# Shaping a helical minibinder against a bacterial bifunctional nuclease family protein

A phenylalanine on a short helix near the C-terminus was the landmark of this site on a bacterial bifunctional nuclease family protein. Around it lay other helices and a beta strand, faced by a three-helix minibinder of 67 residues. Every structure and effect described here was computed, and none was measured.

Target sequence: MHKVIVMGITFDSTNNSPVVILKDANNERILPIWIGPFEANSILMELEGIKTPRPMTHDLAKRIIHSLGAKVESVIINDIKDNTFYAQINLVTDGSTTAIDSRPSDAIAIAIRTSSPIYVADHVIAIGHITKDNQETKERVKEFINQLKPEDFINAEDDK

Starting binder: DEREEAFRFFLRAKERARRALARATTGEDRERALRRLRKASGVLFIIRLGDPELIELIVAPYREYVQ

Here is the predicted structure of the unmutated complex.
Amino acid sequence: MHKVIVMGITFDSTNNSPVVILKDANNERILPIWIGPFEANSILMELEGIKTPRPMTHDLAKRIIHSLGAKVESVIINDIKDNTFYAQINLVTDGSTTAIDSRPSDAIAIAIRTSSPIYVADHVIAIGHITKDNQETKERVKEFINQLKPEDFINAEDDK
Amino acid sequence: DEREEAFRFFLRAKERARRALARATTGEDRERALRRLRKASGVLFIIRLGDPELIELIVAPYREYVQ
Repeated sequence: MHKVIVMGITFDSTNNSPVVILKDANNERILPIWIGPFEANSILMELEGIKTPRPMTHDLAKRIIHSLGAKVESVIINDIKDNTFYAQINLVTDGSTTAIDSRPSDAIAIAIRTSSPIYVADHVIAIGHITKDNQETKERVKEFINQLKPEDFINAEDDK
Repeated sequence: DEREEAFRFFLRAKERARRALARATTGEDRERALRRLRKASGVLFIIRLGDPELIELIVAPYREYVQ
């Protein structure tokens, strides 16, 4: 298995769909996973250290896990079928282990909140990865760039 | 160099979006701040890839703001 790091959230050019970017810790392989907007916001807020007054869904999930005496040992992006990624959350409770089937987005959101390692199975990274020099990826990135507007980065309230 | 100037510009944009999100009091303000944060984070990721062609595409529309 390959240990990966969450590099960030970006967007697919076609419908502004969020994409979580995972990077292999030991090489230049990047694994893009298309996710839903609520899950992307959840991941992004945790990556940026933003707290909310009430727990978000993934904060609540973490609290439920811990209240039952379990801990998140790891998450694994363990399969890909027909361009759909599958994940599992590995829980440990007093010498017992349990694997919970999960969407990758939810597993990642929980893993970053619990500071738990994220792994990708060998066949998943072999099938799903791209390199940063891949021309097809480069064209998708160009499309994202072309959709940006000055108002996305400039706030009338702030000085230049 | 121009790559560093662009990185600092978009990093400032990301930080402004983070502060706006923390201060948001309405759902509309919150969604706007999240949208800006996602876009700035995406741009910073692309700049870190280091491809000069992609960086030029990012910088050209904003060159007057970067300087």

That phenylalanine, the target's F153, met side chains from all three binder helices. Each design below changed the binder and was compared with the template, meaning the best design up to that point.

## The aromatic patch and its borders

K39L/Y62A was predicted to be tolerated, leaving the template as it was. In helix 2, leucine gave up the lysine's salt bridge to target D152 but kept touching F153 and reached F144. In helix 3, alanine lost the tyrosine's contacts with target K149, P150 and F153. Binder R35 took over the salt bridge and Y65 met P150, which may have offset the losses.

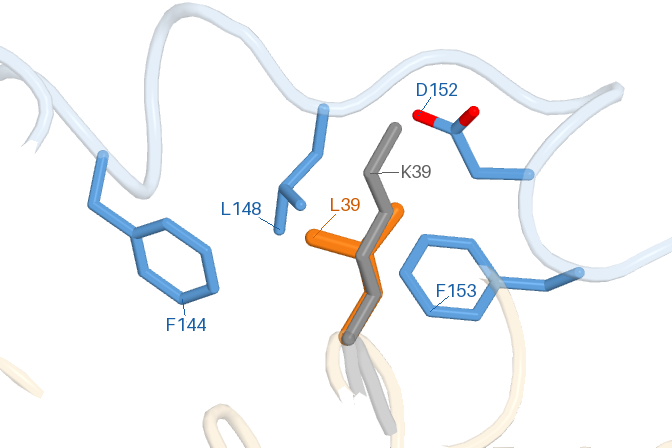
K39L beside target F144, L148, D152 and F153, with the old side chain gray, the new one orange and target residues blue. Here and below, any dashes link polar atoms that lie close in one sampled model; some don't hold up in repeat predictions, and the text doesn't count them.

D1S/V43A was also predicted to be tolerated and was not carried forward. Neither residue at position 1 had a steady hold on the target. V43 had rested against target F153, whereas alanine only grazed F144 and L148, so the valine's contact seemed dispensable.

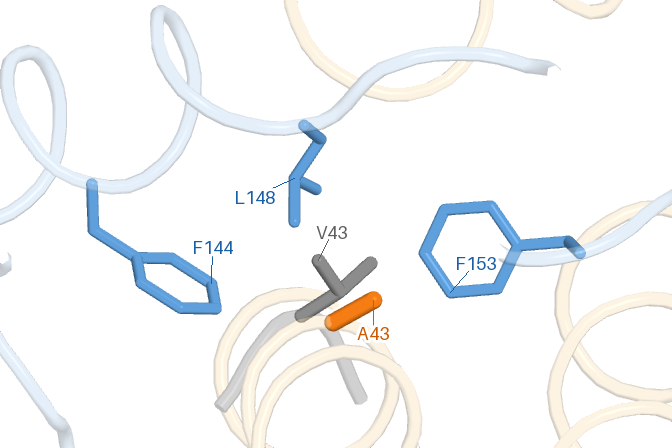
V43A with target F144, L148 and F153.

For R16N/R38M/Y62M, the prediction was again neutral, and the template stayed. Asparagine lost the arginine's hydrogen bond to the target F153 backbone, and M62 made no lasting contact. Position 38 moved from target F11, N41 and L44 to I9 and P18, perhaps trading polar contacts for nonpolar ones of similar worth.

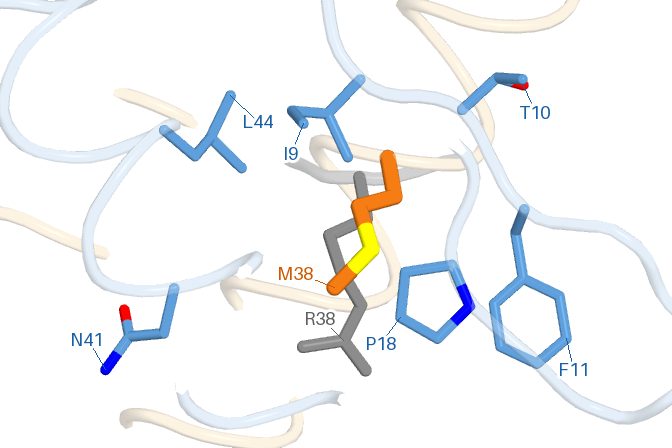
R38M among target I9, T10, F11, P18, N41 and L44.

F10W/E53Q was predicted to be damaging. No reliable binding pose emerged, so only the old contacts offered clues. Binder F10 had leaned on target F153, and E53 had formed salt bridges with target K138 and K142. Either the bulkier ring or the lost charge could have been responsible.

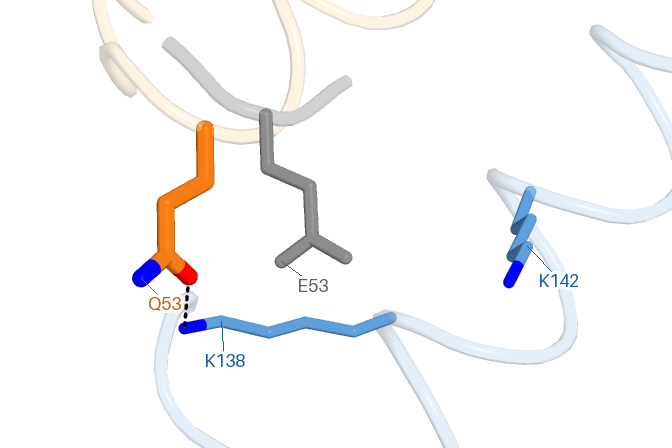
E53Q with target K138 and K142.

## The strand and its neighbouring helices

F45M was predicted to be advantageous and became the template. The helix 2 phenylalanine had touched target M7 and I21; methionine kept both and added G8 and T10. A flexible chain probably followed the strand better than a rigid ring, especially beside a glycine, which leaves the backbone exposed. Binder L49 also came to rest on target M7.

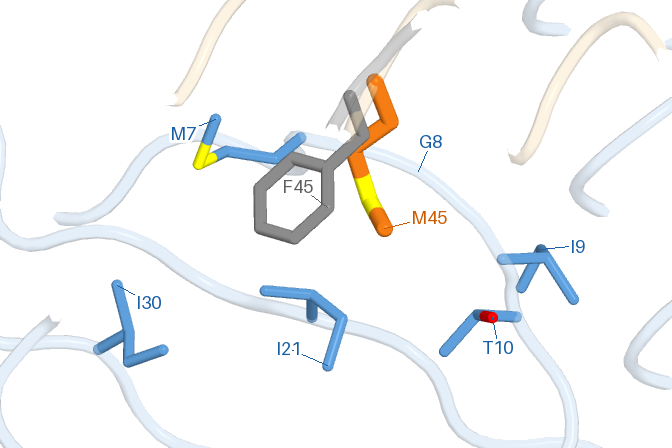
F45M with target M7, G8, I9, T10, I21 and I30.

F10I, in helix 1, was predicted to be damaging. Isoleucine still touched target F153, so the contacts did not explain the decline. With tryptophan also part of a weaker design, phenylalanine may simply have had the most suitable size and shape.

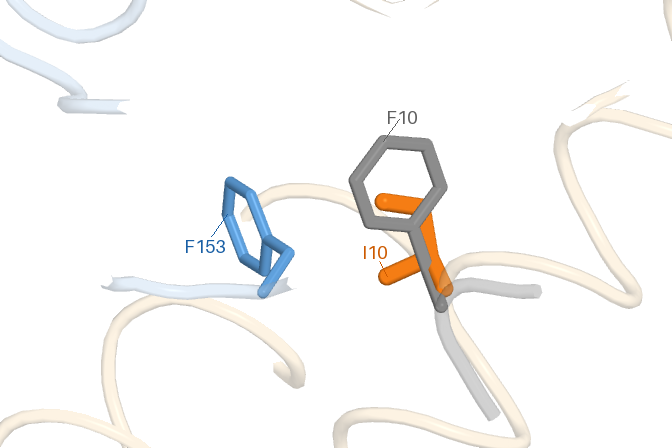
F10I beside target F153.

The combination K14D/L49F/L57I was predicted to be severely damaging, and its placement on the target was uncertain. In the template, K14 had paired with target E48, L49 had touched M7, and L57 had lain against K142 and I145. Charge reversal beside E48 was a plausible cause, but the reshaped hydrophobic side chains could not be excluded.

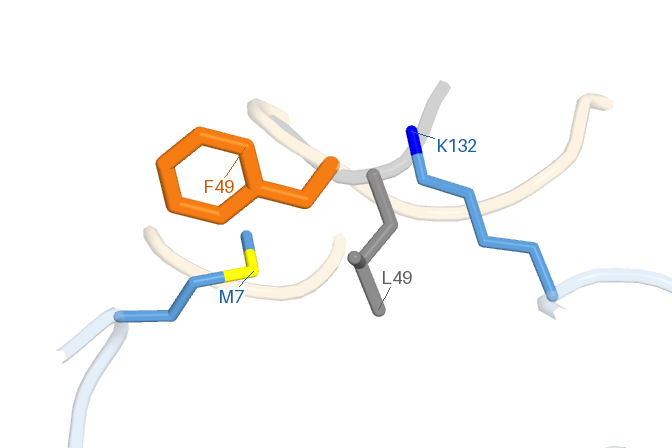
L49F near target M7 and K132, with the variant laid onto the earlier design's pose.

On its own, K39I was predicted to be damaging. Lysine had touched target L148, D152 and F153 and formed a salt bridge with D152; isoleucine retained only F153. Binder A40 also lost its contact with that ring. Since leucine had been accepted here alongside Y62A, the likelier problem was shape rather than charge: isoleucine branches close to the backbone and suits helices less well.

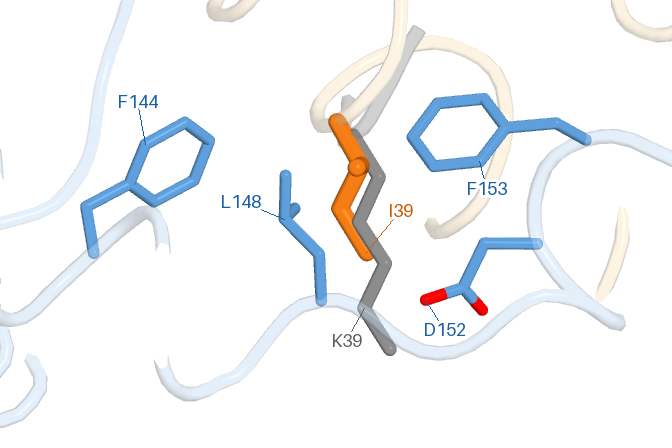
K39I with target F144, L148, D152 and F153.

The prediction for L37I/G42M was that it would be tolerated, and the template did not change. Position 37 kept target E48 and exchanged L44 for I50. Methionine lay against target I9, T10, F11 and F144, where glycine had made little contact. Covering more surface thus brought no net gain in this pairing.

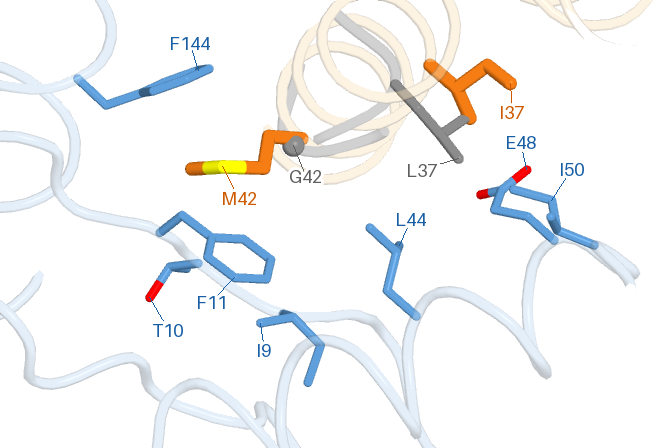
G42M and L37I with target I9, T10, F11, L44, E48, I50 and F144.

L21F/L57M was predicted to be advantageous, and both changes entered the template. Each kept its partners, target I50 for position 21 and target K142 and I145 for position 57. Nearby, binder I46 gained target I145 and binder L37 shifted from L44 to I50. Subtly better packing was possible, though the contacts singled out neither change.

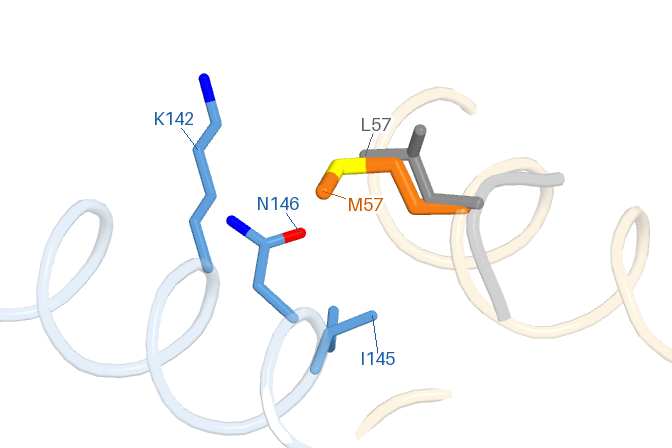
L57M with target K142, I145 and N146.

L37M/R38L/K39L, three adjacent changes in helix 2, was predicted to be advantageous and was carried forward. M37 moved from target E48 and I50 to L44 and M45. L38 gave up the arginine's hydrogen bond to target N41 but nestled among I9, T10, F11, P18 and A40, with a backbone hydrogen bond to T10. L39 lost the D152 salt bridge while reaching target F11 and F144 and keeping F153.

Leucines plausibly suited this largely nonpolar surface better than charged side chains, which are costly to bury. The credit belonged to the group, however, since none of these changes was tested alone.

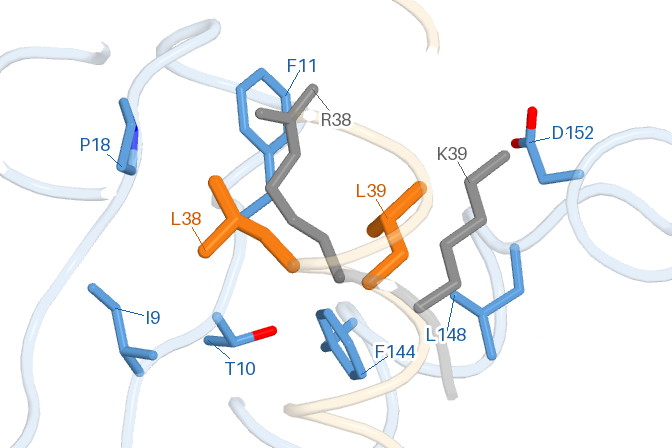
K39L and R38L among target I9, T10, F11, P18, F144, L148 and D152.

## The charged flanks

D51E, in the loop before helix 3, was predicted to be damaging despite preserving the charge. Aspartate had formed a salt bridge with target K138, while the longer glutamate ended up near the like-charged target D133. Binder E53 lost its own bridge to K138, and L54 its contact there. One extra methylene apparently upset the whole cluster.

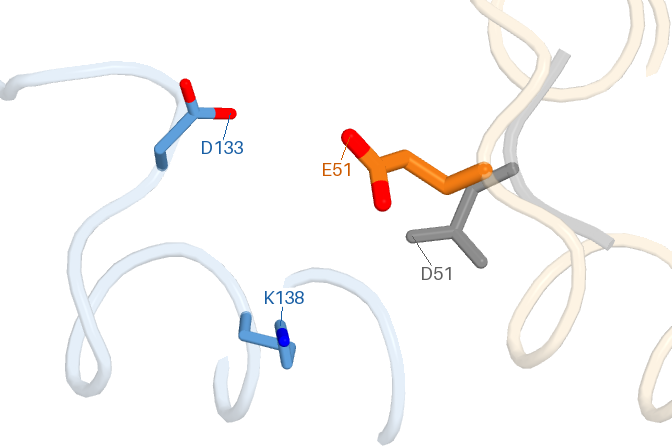
D51E with target D133 and K138.

L34M/L54D was predicted to be strongly damaging. Position 34 kept target N41 and exchanged P37 for A40. In helix 3, L54 had lain against target V141 and I145 as well as K138 and K142, but aspartate touched only V141. A carboxylate on this greasy patch was the likelier culprit, and it formed no salt bridge with the nearby lysines.

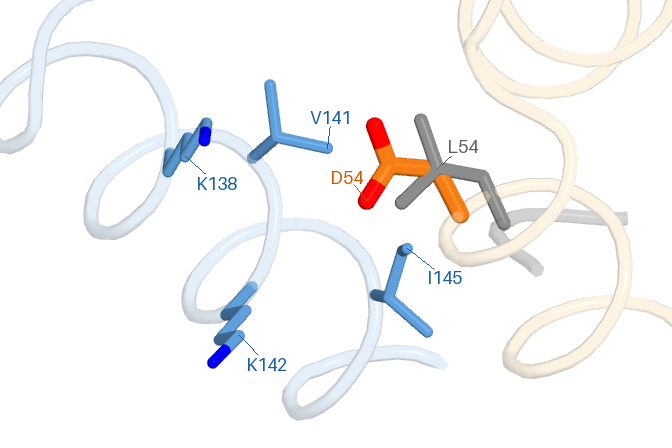
L54D with target K138, V141, K142 and I145.

For K14D/Y62W, the predicted effect was damaging. Tryptophan retained the tyrosine's contacts with target P150, F153 and I154 and added K149. Aspartate replaced a salt bridge to target E48 with a like-charge encounter, and binder R35 and R36 lost their bridges to target D152. Repulsion at position 14 would fit both designs containing K14D, although neither isolated it.

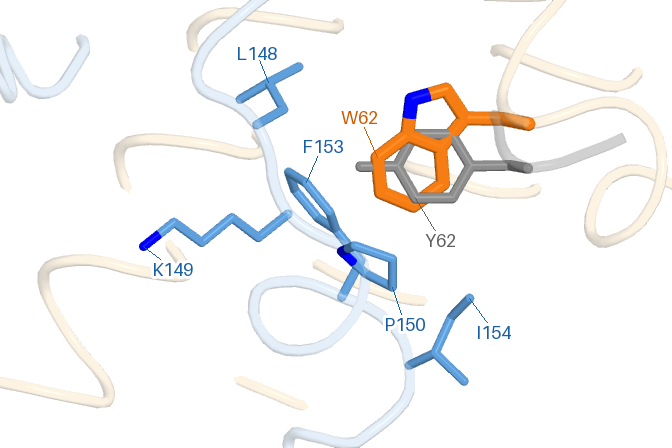
Y62W with target L148, K149, P150, F153 and I154.

## Helix 2 along the strand

K14H/L38N was predicted to be highly damaging, and no dependable pose was found. Histidine, mostly uncharged at neutral pH, was a doubtful substitute for the lysine paired with target E48. Asparagine put a polar amide where leucine had sat among target I9, F11 and P18. Either could have contributed.

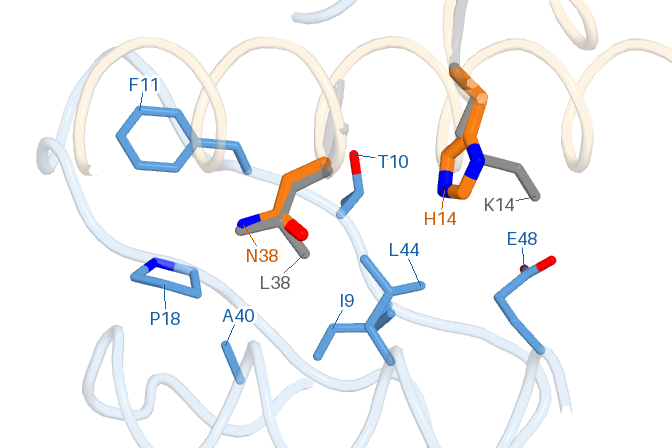
L38N and K14H with target I9, T10, F11, P18, A40, L44 and E48, the variant laid onto the earlier design's pose.

With F21Y/L38E/L39I, the predicted effect was severely damaging. Tyrosine only brushed target N41, against which phenylalanine had rested. E38 kept the backbone hydrogen bond to target T10 but lost P18 and A40, bringing a charge onto the nonpolar strand surface. I39 lost target F11 and D152, echoing the reduced reach of isoleucine seen earlier. The blame could not be divided among them.

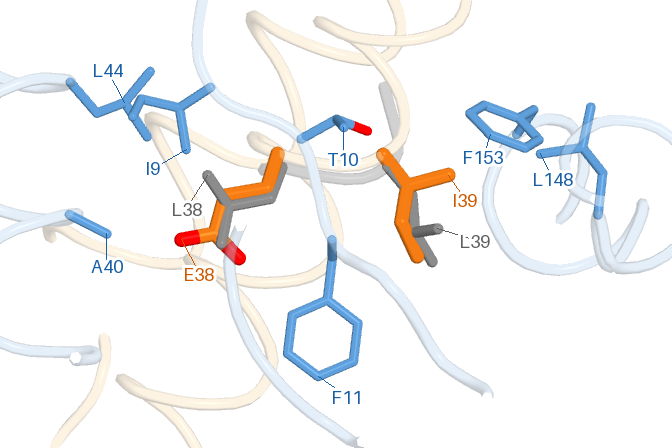
L38E and L39I with target I9, T10, F11, A40, L44, L148 and F153.

S41N/P61L was predicted to be advantageous and became the template. Asparagine preserved the serine's hydrogen bond to the target I9 backbone. Proline had made no steady contact, whereas leucine reached target I145 and L148. Binder Y65 also gained a hydrogen bond to the L148 backbone and settled against K149 and F153. Removing a proline may have let helix 3 sit more snugly, though the asparagine's share remained unknown.

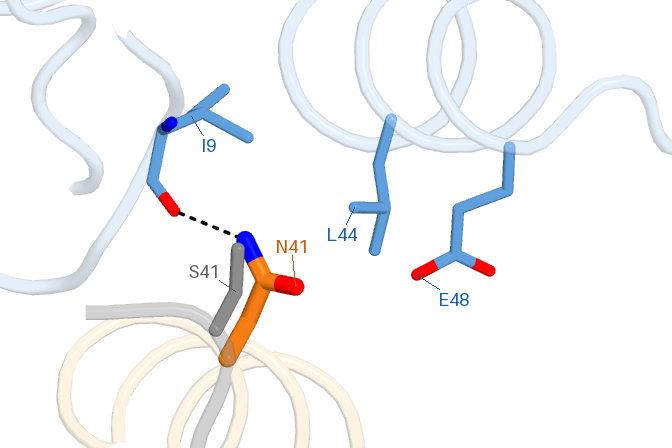
S41N with target I9, L44 and E48.

## The whole interface

The best design overall combined F45M, L21F/L57M, L37M/R38L/K39L and S41N/P61L. It was predicted to be far better than the starting binder, with a confidently modelled interface.

Final binder: DEREEAFRFFLRAKERARRAFARATTGEDRERALRRMLLANGVLMIIRLGDPELIEMIVALYREYVQ

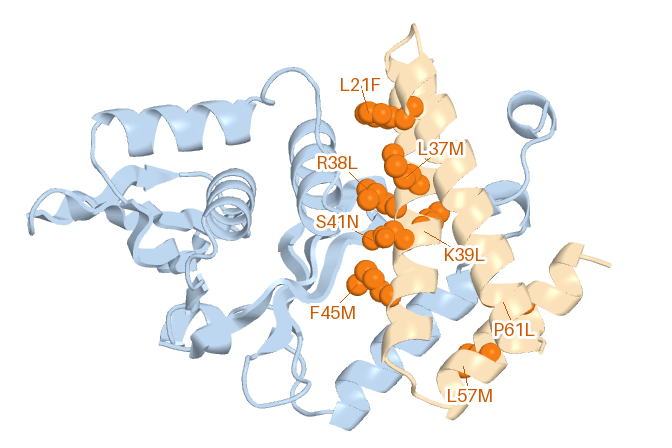
The final complex, with the target pale blue, the binder pale orange and side chains that differ from the start as orange spheres.

The predictions favored a hydrophobic centre with well-fitted shapes. Around target F11, F144 and F153, they preferred phenylalanine at binder position 10 and leucine at 39, with isoleucine a poorer choice at both. Along the target's strand, they favored flexible methionine at 45 and, within a combined change, leucine at 38, while binder N41 hydrogen-bonded to the backbone. Binder I46, L54, M57, I58 and L61 covered the nonpolar face around target V141, I145 and L148. Positions 43 and 62 appeared to accept smaller side chains in the early designs.

At the rim, the predictions favored complementary charges of suitable length: binder K14 opposite target E48, and binder D51 and E53 opposite the lysines K138 and K142. They argued against lengthening D51 and, on the less direct evidence of combined changes, against an acid at 14, 38 or 54 or an asparagine at 38.